# Shaping an antibody against a loop-rich site on a DUF1326 domain-containing protein

A site made mostly of loops poses an awkward chemical problem: a binder must cover nonpolar side chains while also satisfying nearby charges and backbone groups that would otherwise bond to water. The site on this target, a DUF1326 domain-containing protein, presented such a mixture to an antibody Fv. All structures and binding outcomes described here were predicted computationally, not measured.

Target sequence: MLRFGQPAAAHDAPTGWSYPFACCANYDCQEVPDASIVEGARGYEIRKTGELIPMSDKRVRQSPDGKFHWCAHQAGLDAGMTICLFVPPRGF

Starting antibody: VH: QVQLVQSGAEVKKPGSSVKVSCKASGGIFENSLFSWVRQAPGQGLEYLGWIILVLDKIKYNEKFKGRVTITADKSTSTAYMELSSLRSEDTAVYYCARGIPTSSSNSYELYWGQGTMVTVSS VL: DVVMTQSPLSLPVTLGQPASISCRSSQSLLRSDGDTALYWFQQRPGQSPRRLIYKVSNRDSGVPDRFSGSGSGTDFTLKISRVEAEDVGVYYCMQSFQDIPTFGQGTKLEIK

Folding the sequences together gives this model.
């Protein structure tokens, strides 16, 4: 099987790295502006939906390109709920 | 407090259309998944389709071949389902359901309207 | 598309006794994110449906702990450890693996 040569566009970030299949099976991921994600004491809030994702949530992942990427279900009962949230490495 | 109130029962002739409303109160209207499900007398449950406003996304059950139109009006907090070219087998109770994300789990809370009986007869 | 098959379709049970309802899907419901898109609903006589279990085994808020779900892949089970009078109704499994969910045929639970 093609380990490799899957048609790439839907599963690649604009900056050239690939979203994990667990996050982006159905074109679920997109890069989002920093303003789309509010970081606070309780975690990350998806501004568009109001969903709060605690810092320790397994869906929170370190972004390899320093940008926010939001992966959300596009269909079914969970549509609009976060699958993965890629966040910049915490600064200093 | 979340509530869904649907429009009243309707009697329709074959070939006509029906539009069922689902007025939502409580929560943030725009972050909801609204689903439409029907149940013919003595039968099981069948999905018509759904809309999620924050993704600007709608999906329809292809069984209905474009006869279903689902819309939502933010200004009135009301979701709608219209079924056209009605047939006798469209006689059913039509339910709206609303999924609202919770901040404490990765699951929607799911709420149902009371149902709207649509009878299609000549 | 995904067909959901329930068994039994009619389930008479003595009060206080356990009940078990089987559901089989025509294909795996395991999603790429590791969740399995299988749900259980209850519809009491004359009422709207109510979700009991989401993602195989998670009880919804307010659902008594006598309800439990289990299974994987294509085979799933809803169990009621001790049936009470309020449990009378029709139980549906549902898949949400595809864009449009589909329900099983329903299992009518009655008190003997």
């Amino acid at each position: 099987m093609l380990r490799f040569g899957q048609p790439a566009a839907a599963h690649d970030a604009p900056t050239g790295w690939s979203y994990p299949f667990a996050c982006c099976a159905n074109y679920d991921c997109q890069e989002v502006p920093d303003a789309s994600i509010v970081e606070g004491a309780r975690g990350y809030e998806i501004r568009k939906t109001g969903e709060l994702i605690p810092m320790s949530d397994k869906r929170v992942r370190q972004s390899p390109d320093g940008k926010f990427h939001w992966c959300a279900h596009q269909a079914g009962l969970d549509a609009g709920m976060t699958i993965c949230l890629f966040v910049p490495p915490r600064g200093f | 407090q979340v509530q869904l109130v649907q429009s009243g029962a309707e009697v329709k002739k074959p070939g006509s259309s029906v539009k069922v409303s689902c007025k939502a109160s409580g929560g943030i209207f725009e972050n909801s998944l609204f689903s439409w499900v029907r149940q013919a007398p003595g039968q099981g449950l069948e999905y018509l389709g759904w809309i999620i406003l924050v993704l600007d996304k709608i999906k329809y059950n292809e069984k209905f071949k474009g006869r279903v139109t689902i819309t939502a009006d933010k200004s009135t907090s009301t979701a709608y389902m219209e079924l056209s070219s009605l047939r006798s087998e469209d006689t059913a109770v039509y339910y709206c359901a609303r999924g609202i994300p919770t901040s404490s789990s990765n699951s929607y809370e799911l709420y149902w309207g009371q149902g709207t009986m649509v009878t299609v007869s000549s | 598309d995904v067909v959901m098959t329930q068994s039994p379709l009619s389930l008479p049970v003595t009060l206080g006794q356990p009940a078990s309802i089987s559901c089989r899907s025509s294909q795996s419901l395991l999603r790429s994110d590791g969740d399995t898109a299988l749900y259980w609903f209850q519809q009491r006589p004359g009422q709207s449906p109510r979700r009991l279990i989401y993602k195989v085994s998670n009880r919804d808020s307010g659902v008594p702990d006598r309800f439990s779900g289990s299974g994987s892949g294509t085979d799933f089970t809803l169990k009621i450890s001790r049936v009470e009078a309020e449990d009378v109704g029709v139980y549906y499994c549902m898949q949400s693996f595809q864009d449009i969910p589909t329900f099983g045929q329903g299992t009518k639970l009655e008190i003997k």

The prefixes H: and L: mark the antibody's heavy and light chains, and unprefixed residues belong to the target. Numbering is sequential along each chain. Each mutant was made from, and compared with, the current lead, initially the starting antibody.

## 1. H:Ser107Met

Methionine replaced a serine in CDR-H3, whose contacts were unknown because the starting antibody could not be placed reliably on the target. The modelled interaction got weaker. Placement remained uncertain, leaving no structural explanation.

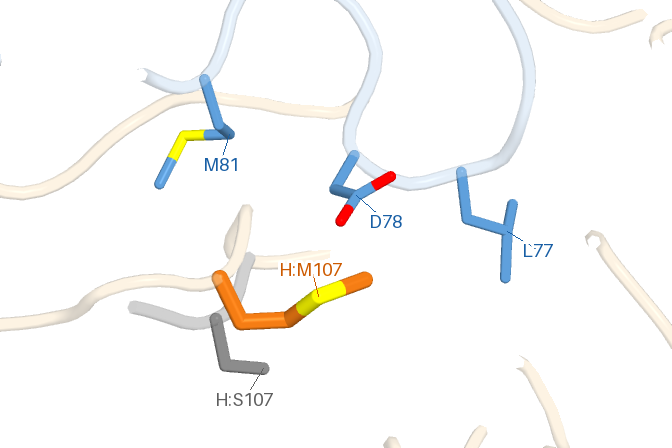
H:Ser107Met is shown with Leu77, Asp78 and Met81, with the old side chain gray, the new one orange and target residues blue. Throughout, dashed lines are the polar contacts of just the one model drawn; the text goes by what most predictions agree on, which may be fewer bonds.

## 2. H:Ser105Leu and H:Asn106Arg

Two polar CDR-H3 residues without established partners became leucine and arginine. The pair was predicted to be neutral and was not kept. H:Leu105 grazed Arg59, while H:Arg106 brought a like charge near it, an arrangement that probably offered little attraction.

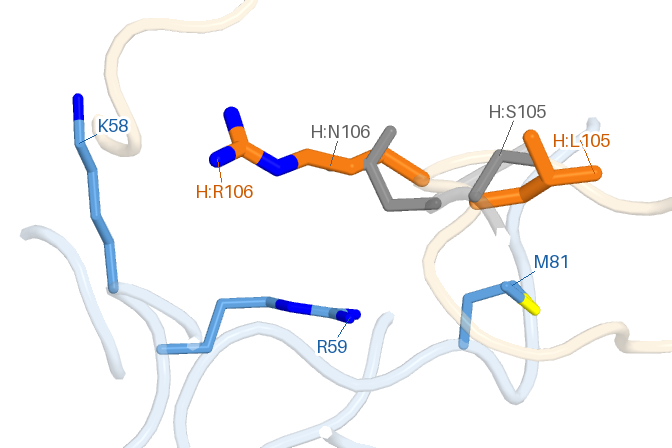
H:Ser105Leu and H:Asn106Arg are shown with Lys58, Arg59 and Met81.

## 3. H:Val54Trp and H:Ser107Gly

This mutant enlarged a CDR-H2 side chain and removed one in CDR-H3, neither with known contacts. The combination was predicted to be deleterious. No dependable binding geometry emerged to show why.

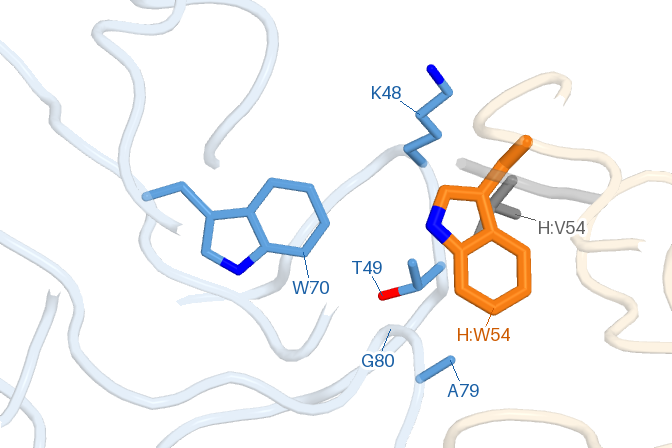
H:Val54Trp is shown with Lys48, Thr49 and Trp70.

## 4. L:Arg31Tyr

A CDR-L1 arginine, its partners still undefined, traded its positive charge for an aromatic ring. The modelled interaction weakened. Arginine appeared preferable, although the complex was too uncertain to reveal the reason.

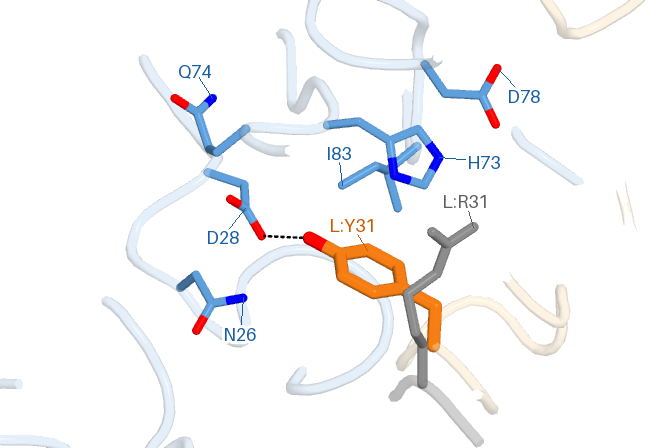
L:Arg31Tyr is shown with Asp28, His73 and Asp78.

## 5. H:Leu55Phe and L:Asp33Leu

A CDR-H2 leucine became aromatic and a CDR-L1 aspartate became nonpolar; neither had assignable contacts. Together the edits were predicted to be deleterious. The added hydrophobic surface left the antibody's position unresolved.

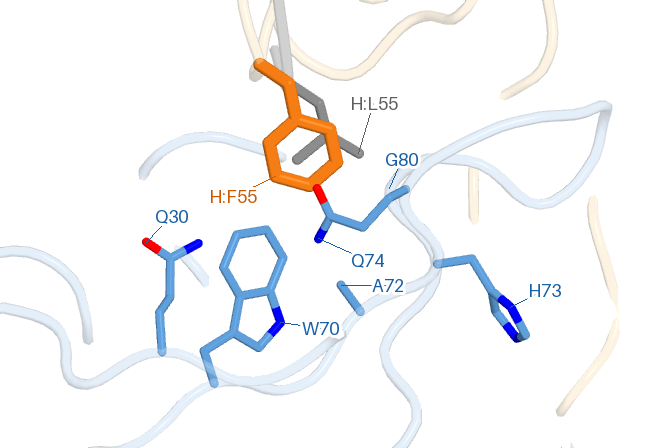
H:Leu55Phe is shown with Trp70, Gln74 and Gly80.

## 6. L:Asp99Leu

Leucine replaced a CDR-L3 aspartate whose role was unknown, removing a negative charge. The modelled interaction became weaker, and there were no trustworthy contacts to interpret.

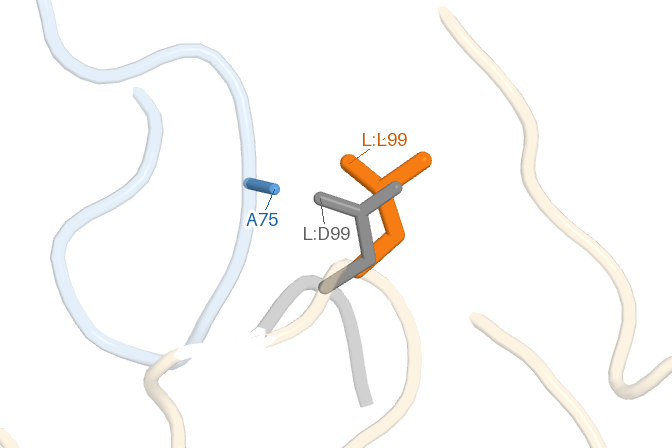
L:Asp99Leu is shown with Ala75.

## 7. H:Leu55Ile and L:Tyr39Leu

These edits moved a side-chain branch in CDR-H2 and removed a phenolic ring in CDR-L1, both at positions without defined partners. They were predicted to be deleterious. The binding geometry stayed unclear, and the starting antibody remained the current lead.

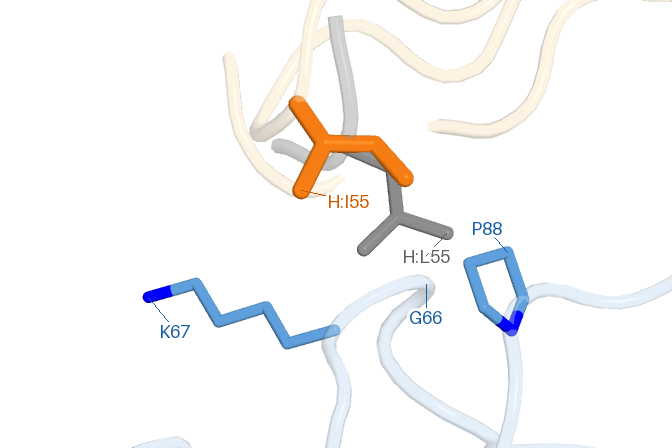
H:Leu55Ile is shown with Gly66, Lys67 and Pro88, with the old binder superimposed on the new pose.

## 8. H:Tyr108Arg

A CDR-H3 tyrosine with no assignable contacts became arginine. The modelled interaction got much stronger, and this mutant became the current lead.

The antibody now adopted an interpretable pose, in which H:Arg108 hydrogen-bonded to the backbone of Leu77 and Ala79 and lay against Met81. Arginine probably suited this loop because its guanidinium group can donate hydrogen bonds to backbone carbonyls while its long stem covers nonpolar surface. As the only edit, it accounted for the gain.

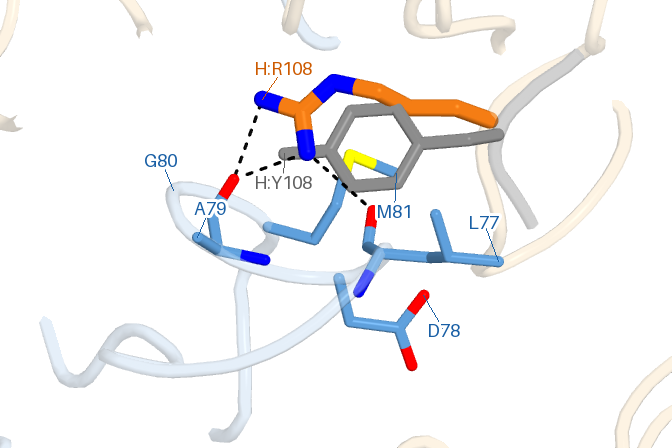
H:Tyr108Arg is shown with Leu77, Asp78, Ala79, Gly80 and Met81.

## 9. H:Thr102Val and L:Ser96Glu

Valine replaced a CDR-H3 threonine that brushed Leu52, and glutamate replaced a CDR-L3 serine that hydrogen-bonded to the Leu77 backbone. The pair was predicted to be deleterious.

H:Val102 made no persistent contact. L:Glu96 bonded to the backbone of Leu77 and Asp78 but placed its negative charge near that of Asp78. Repulsion may have outweighed the bonding, and neighbouring residues also lost packing against Leu52, His73 and Ile83.

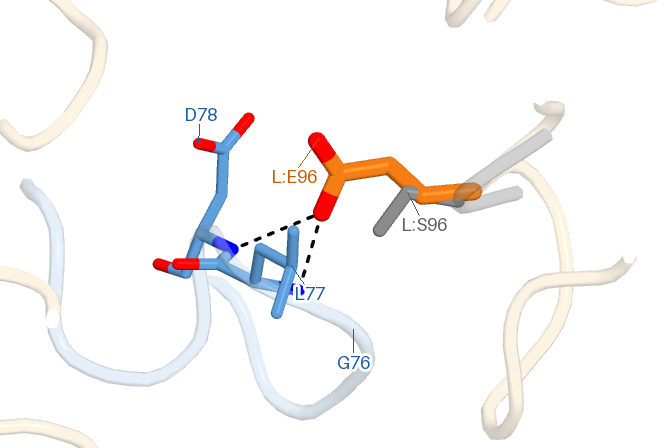
L:Ser96Glu is shown with Gly76, Leu77 and Asp78.

## 10. H:Asn31His and L:Asp33Tyr

Both edits introduced rings. In CDR-H1, H:Asn31 had touched Thr49 and bonded to its backbone; in CDR-L1, L:Asp33 had hydrogen-bonded to His73 and touched Ile83. The modelled interaction strengthened, and both edits joined the current lead.

H:His31 bonded to the backbone of Lys48 and Thr49 and rested against Thr49 and Gly50. L:Tyr33 covered the stretch from Ala22 to Ala25, along with Asp28, His73 and Ile83, and hydrogen-bonded to Asp28. A broad ring with a polar tip plausibly suited this mixed patch, although neither edit was tested alone.

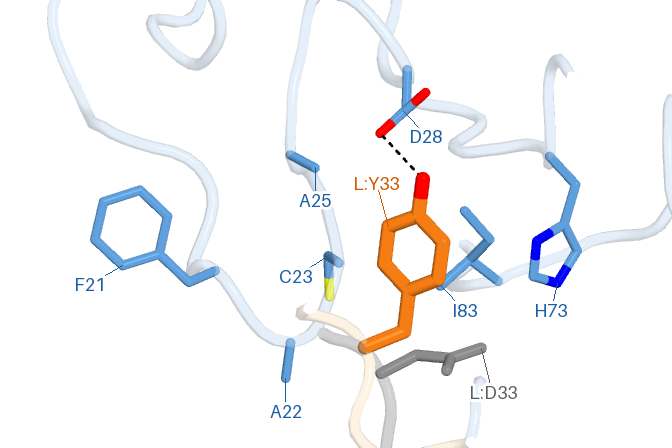
L:Asp33Tyr is shown with Ala22, Cys23, Ala25, Asp28, His73 and Ile83.

## 11. H:Arg108Gln and L:Arg31Phe

Two arginines gave way to uncharged residues. H:Arg108 had engaged Met81 and the backbone of Leu77 and Ala79, while L:Arg31 had formed a salt bridge with Asp78. The modelled interaction got much weaker.

H:Gln108 still reached Ala79 and Met81 and now contacted Asp78, but lacked the bond to Leu77. L:Phe31 only skimmed Ala25, and the salt bridge was gone. Losing positive charge around Asp78 was a likely cause, though each edit's share was unknown.

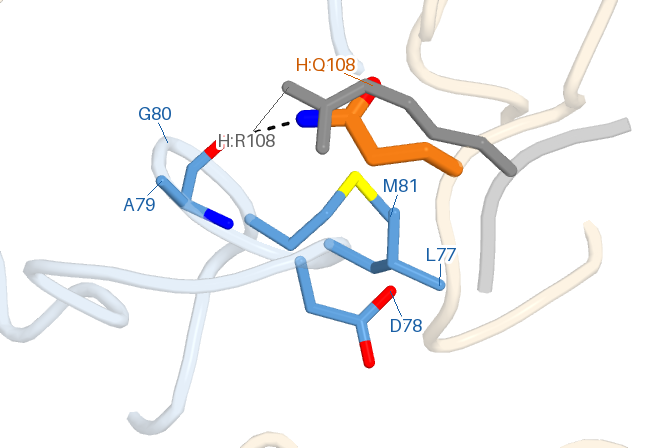
H:Arg108Gln is shown with Leu77, Asp78, Ala79 and Met81.

## 12. H:Trp50Ile and L:Ser96Leu

Aliphatic residues replaced a CDR-H2 tryptophan that rested on Ala79 and the serine bonded to the Leu77 backbone. This combination was predicted to be deleterious.

Both new side chains touched Gly76, and L:Leu96 also met Leu77, but its side chain could not hydrogen-bond. The new packing may not have compensated for losing that bond and the large indole ring.

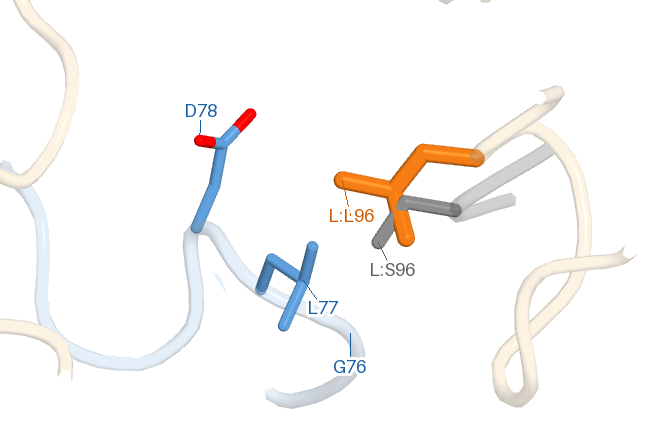
L:Ser96Leu is shown with Gly76, Leu77 and Asp78.

## 13. H:Leu33Phe and L:Pro101Asn

These edits changed two neighbours of Leu77: a CDR-H1 leucine packed against it and a CDR-L3 proline in marginal contact. The modelled interaction weakened.

H:Phe33 spread across Gly76, Leu77 and Ala79, while L:Asn101 made only glancing contacts. Elsewhere, H:Tyr47 lost its contact with Leu77, and the backbone hydrogen bond between L:Asp99 and Gly76 disappeared. The larger ring or the loss of proline's rigidity may have disturbed the fit.

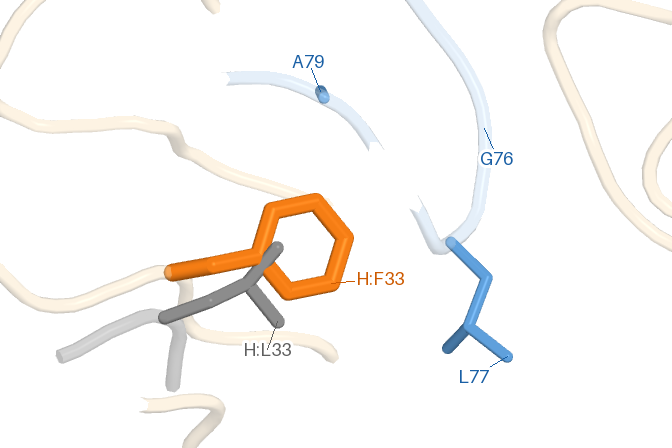
H:Leu33Phe is shown with Gly76, Leu77 and Ala79.

## 14. H:Ser35Thr and H:Ser107Asp

Threonine replaced a CDR-H1 serine that scarcely reached Leu77, and aspartate replaced a CDR-H3 serine that brushed Asp78 and Met81. The modelled interaction was essentially unchanged, so the current lead stood.

H:Thr35 remained peripheral, and H:Asp107 sat near the like-charged Asp78. Any repulsion may have been offset by new contacts elsewhere, including a hydrogen bond from H:Lys57 to the Gln74 backbone.

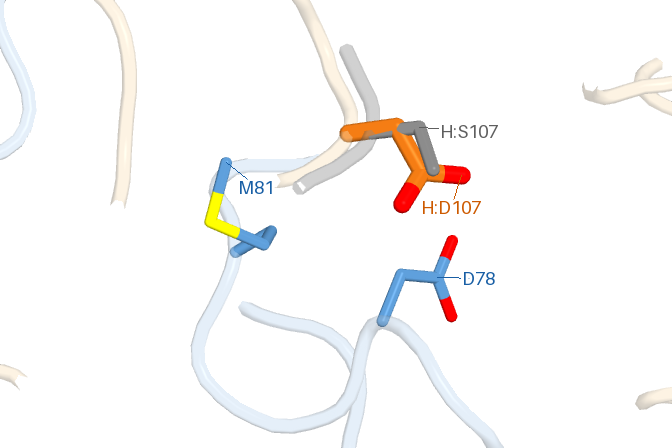
H:Ser107Asp is shown with Asp78 and Met81.

## 15. H:Ser105Gly and L:Met94Ile

A CDR-H3 serine that grazed Arg59 became glycine, and a CDR-L3 methionine lying against Leu77 became isoleucine. The pair was predicted to be beneficial and was carried into the current lead.

Both positions kept the same partners, so their own contacts did not explain the gain. Farther away, H:Val54 gained a backbone hydrogen bond to Lys48 and contact with Thr49, H:Leu55 shifted from Lys48 to Gln74, and H:Trp50 left Ala79. A more flexible CDR-H3 or a stiffer side chain beside Leu77 may have let the interface resettle.

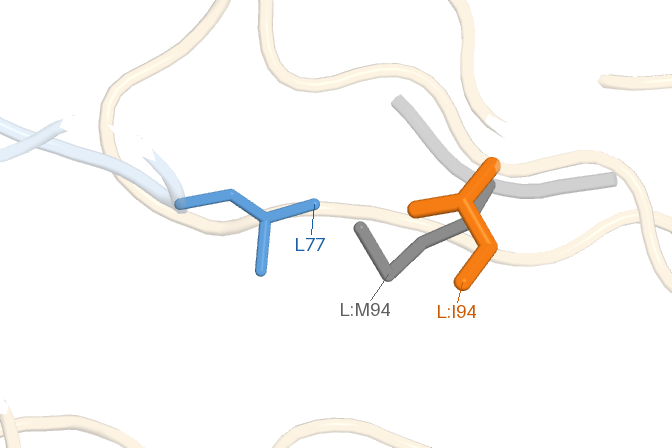
L:Met94Ile is shown with Leu77.

## 16. H:Leu55Asp and L:Tyr39Trp

Aspartate replaced the leucine lying against Trp70, Gln74 and Gly80, and tryptophan replaced a tyrosine that touched Leu77 and hydrogen-bonded to Asp78. The modelled interaction got weaker.

H:Asp55 formed a salt bridge with Lys48 but gave up the leucine's packing. L:Trp39 touched Leu77 and Asp78 without the hydrogen bond, and H:His31 and H:Val54 lost their bonds to Lys48. The new ion pair apparently did not repay these losses.

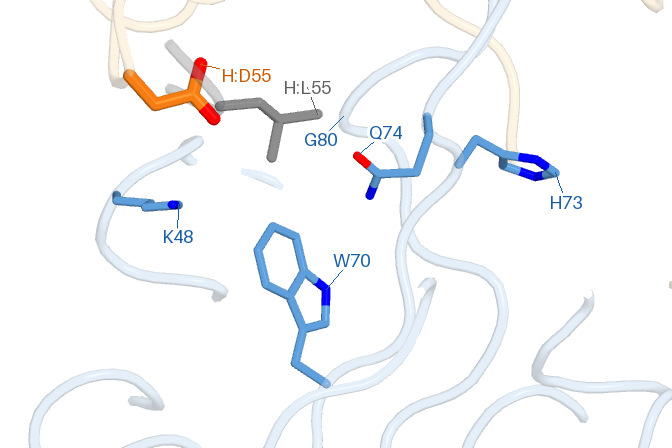
H:Leu55Asp is shown with Lys48, Trp70, Gln74 and Gly80.

## 17. H:Ile52Phe and H:Asn106Trp

Aromatic residues replaced a CDR-H2 isoleucine in contact with Ala79 and a CDR-H3 asparagine in contact with Arg59. The edits were predicted to be deleterious.

H:Phe52 reached Ala79 and Gly80, while H:Leu55 lost contact with Gly80 and Trp70, suggesting competition for space. H:Trp106 left Arg59 and only brushed Met81, which may also have contributed.

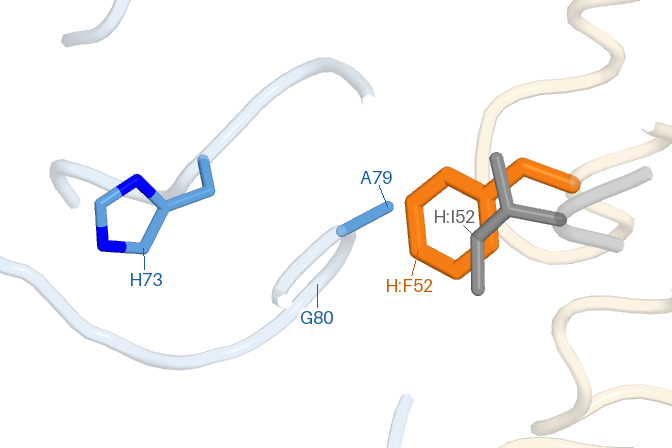
H:Ile52Phe is shown with His73, Ala79 and Gly80.

## The resulting design

The best design overall was mutant 15, which carried H:Asn31His, H:Ser105Gly, H:Tyr108Arg, L:Asp33Tyr and L:Met94Ile. Its modelled interaction was much stronger than that of the starting antibody, although the interface was predicted with only moderate confidence.

Final sequence: VH: QVQLVQSGAEVKKPGSSVKVSCKASGGIFEHSLFSWVRQAPGQGLEYLGWIILVLDKIKYNEKFKGRVTITADKSTSTAYMELSSLRSEDTAVYYCARGIPTSSGNSRELYWGQGTMVTVSS VL: DVVMTQSPLSLPVTLGQPASISCRSSQSLLRSYGDTALYWFQQRPGQSPRRLIYKVSNRDSGVPDRFSGSGSGTDFTLKISRVEAEDVGVYYCIQSFQDIPTFGQGTKLEIK

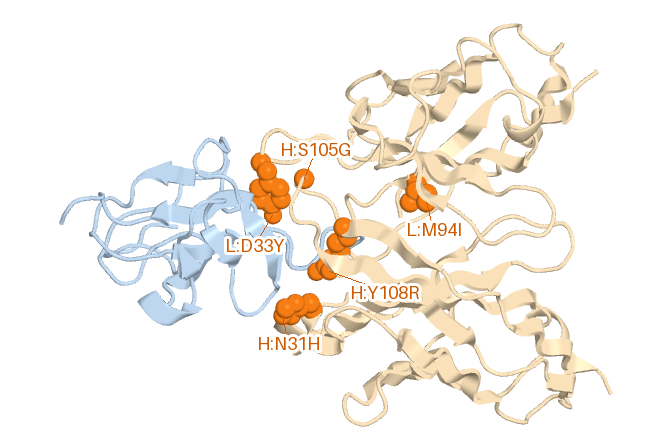
The whole final complex is shown with the target pale blue, the binder pale orange and side chains that differ from the start as orange spheres.

## What the predictions favored

The predictions favored a binder that enclosed the target loop from Gln74 to Met81. Leu77 was its nonpolar centre, surrounded by H:Leu33, the framework residue H:Tyr47, L:Tyr39, L:Ile94 and L:Pro101. The loop's backbone found hydrogen-bond partners in arginine at H:108, a small hydroxyl side chain at L:96 and the main chain of L:Asp99. Asp78 was matched by a positive charge at L:31 and a tyrosine hydroxyl at L:39. Arginine at H:108 had the clearest support, having produced a large predicted gain on its own.

On the flanks, the predictions favored tyrosine at L:33 against Ala22 to Ala25 and Asp28, histidine at H:31 along the Lys48 and Thr49 backbone, and aliphatic side chains at H:52 and H:55. These preferences came from paired edits and were individually less certain.

The changes to avoid, on the same largely paired evidence, were removing either key arginine, placing an acid at L:96 beside Asp78, trading hydrogen bonds for bulk at L:39 or L:96, and introducing aromatic rings at H:33 or H:52. Added contact tended to be favored only when the existing hydrogen bonds and packing around the central loop were largely preserved.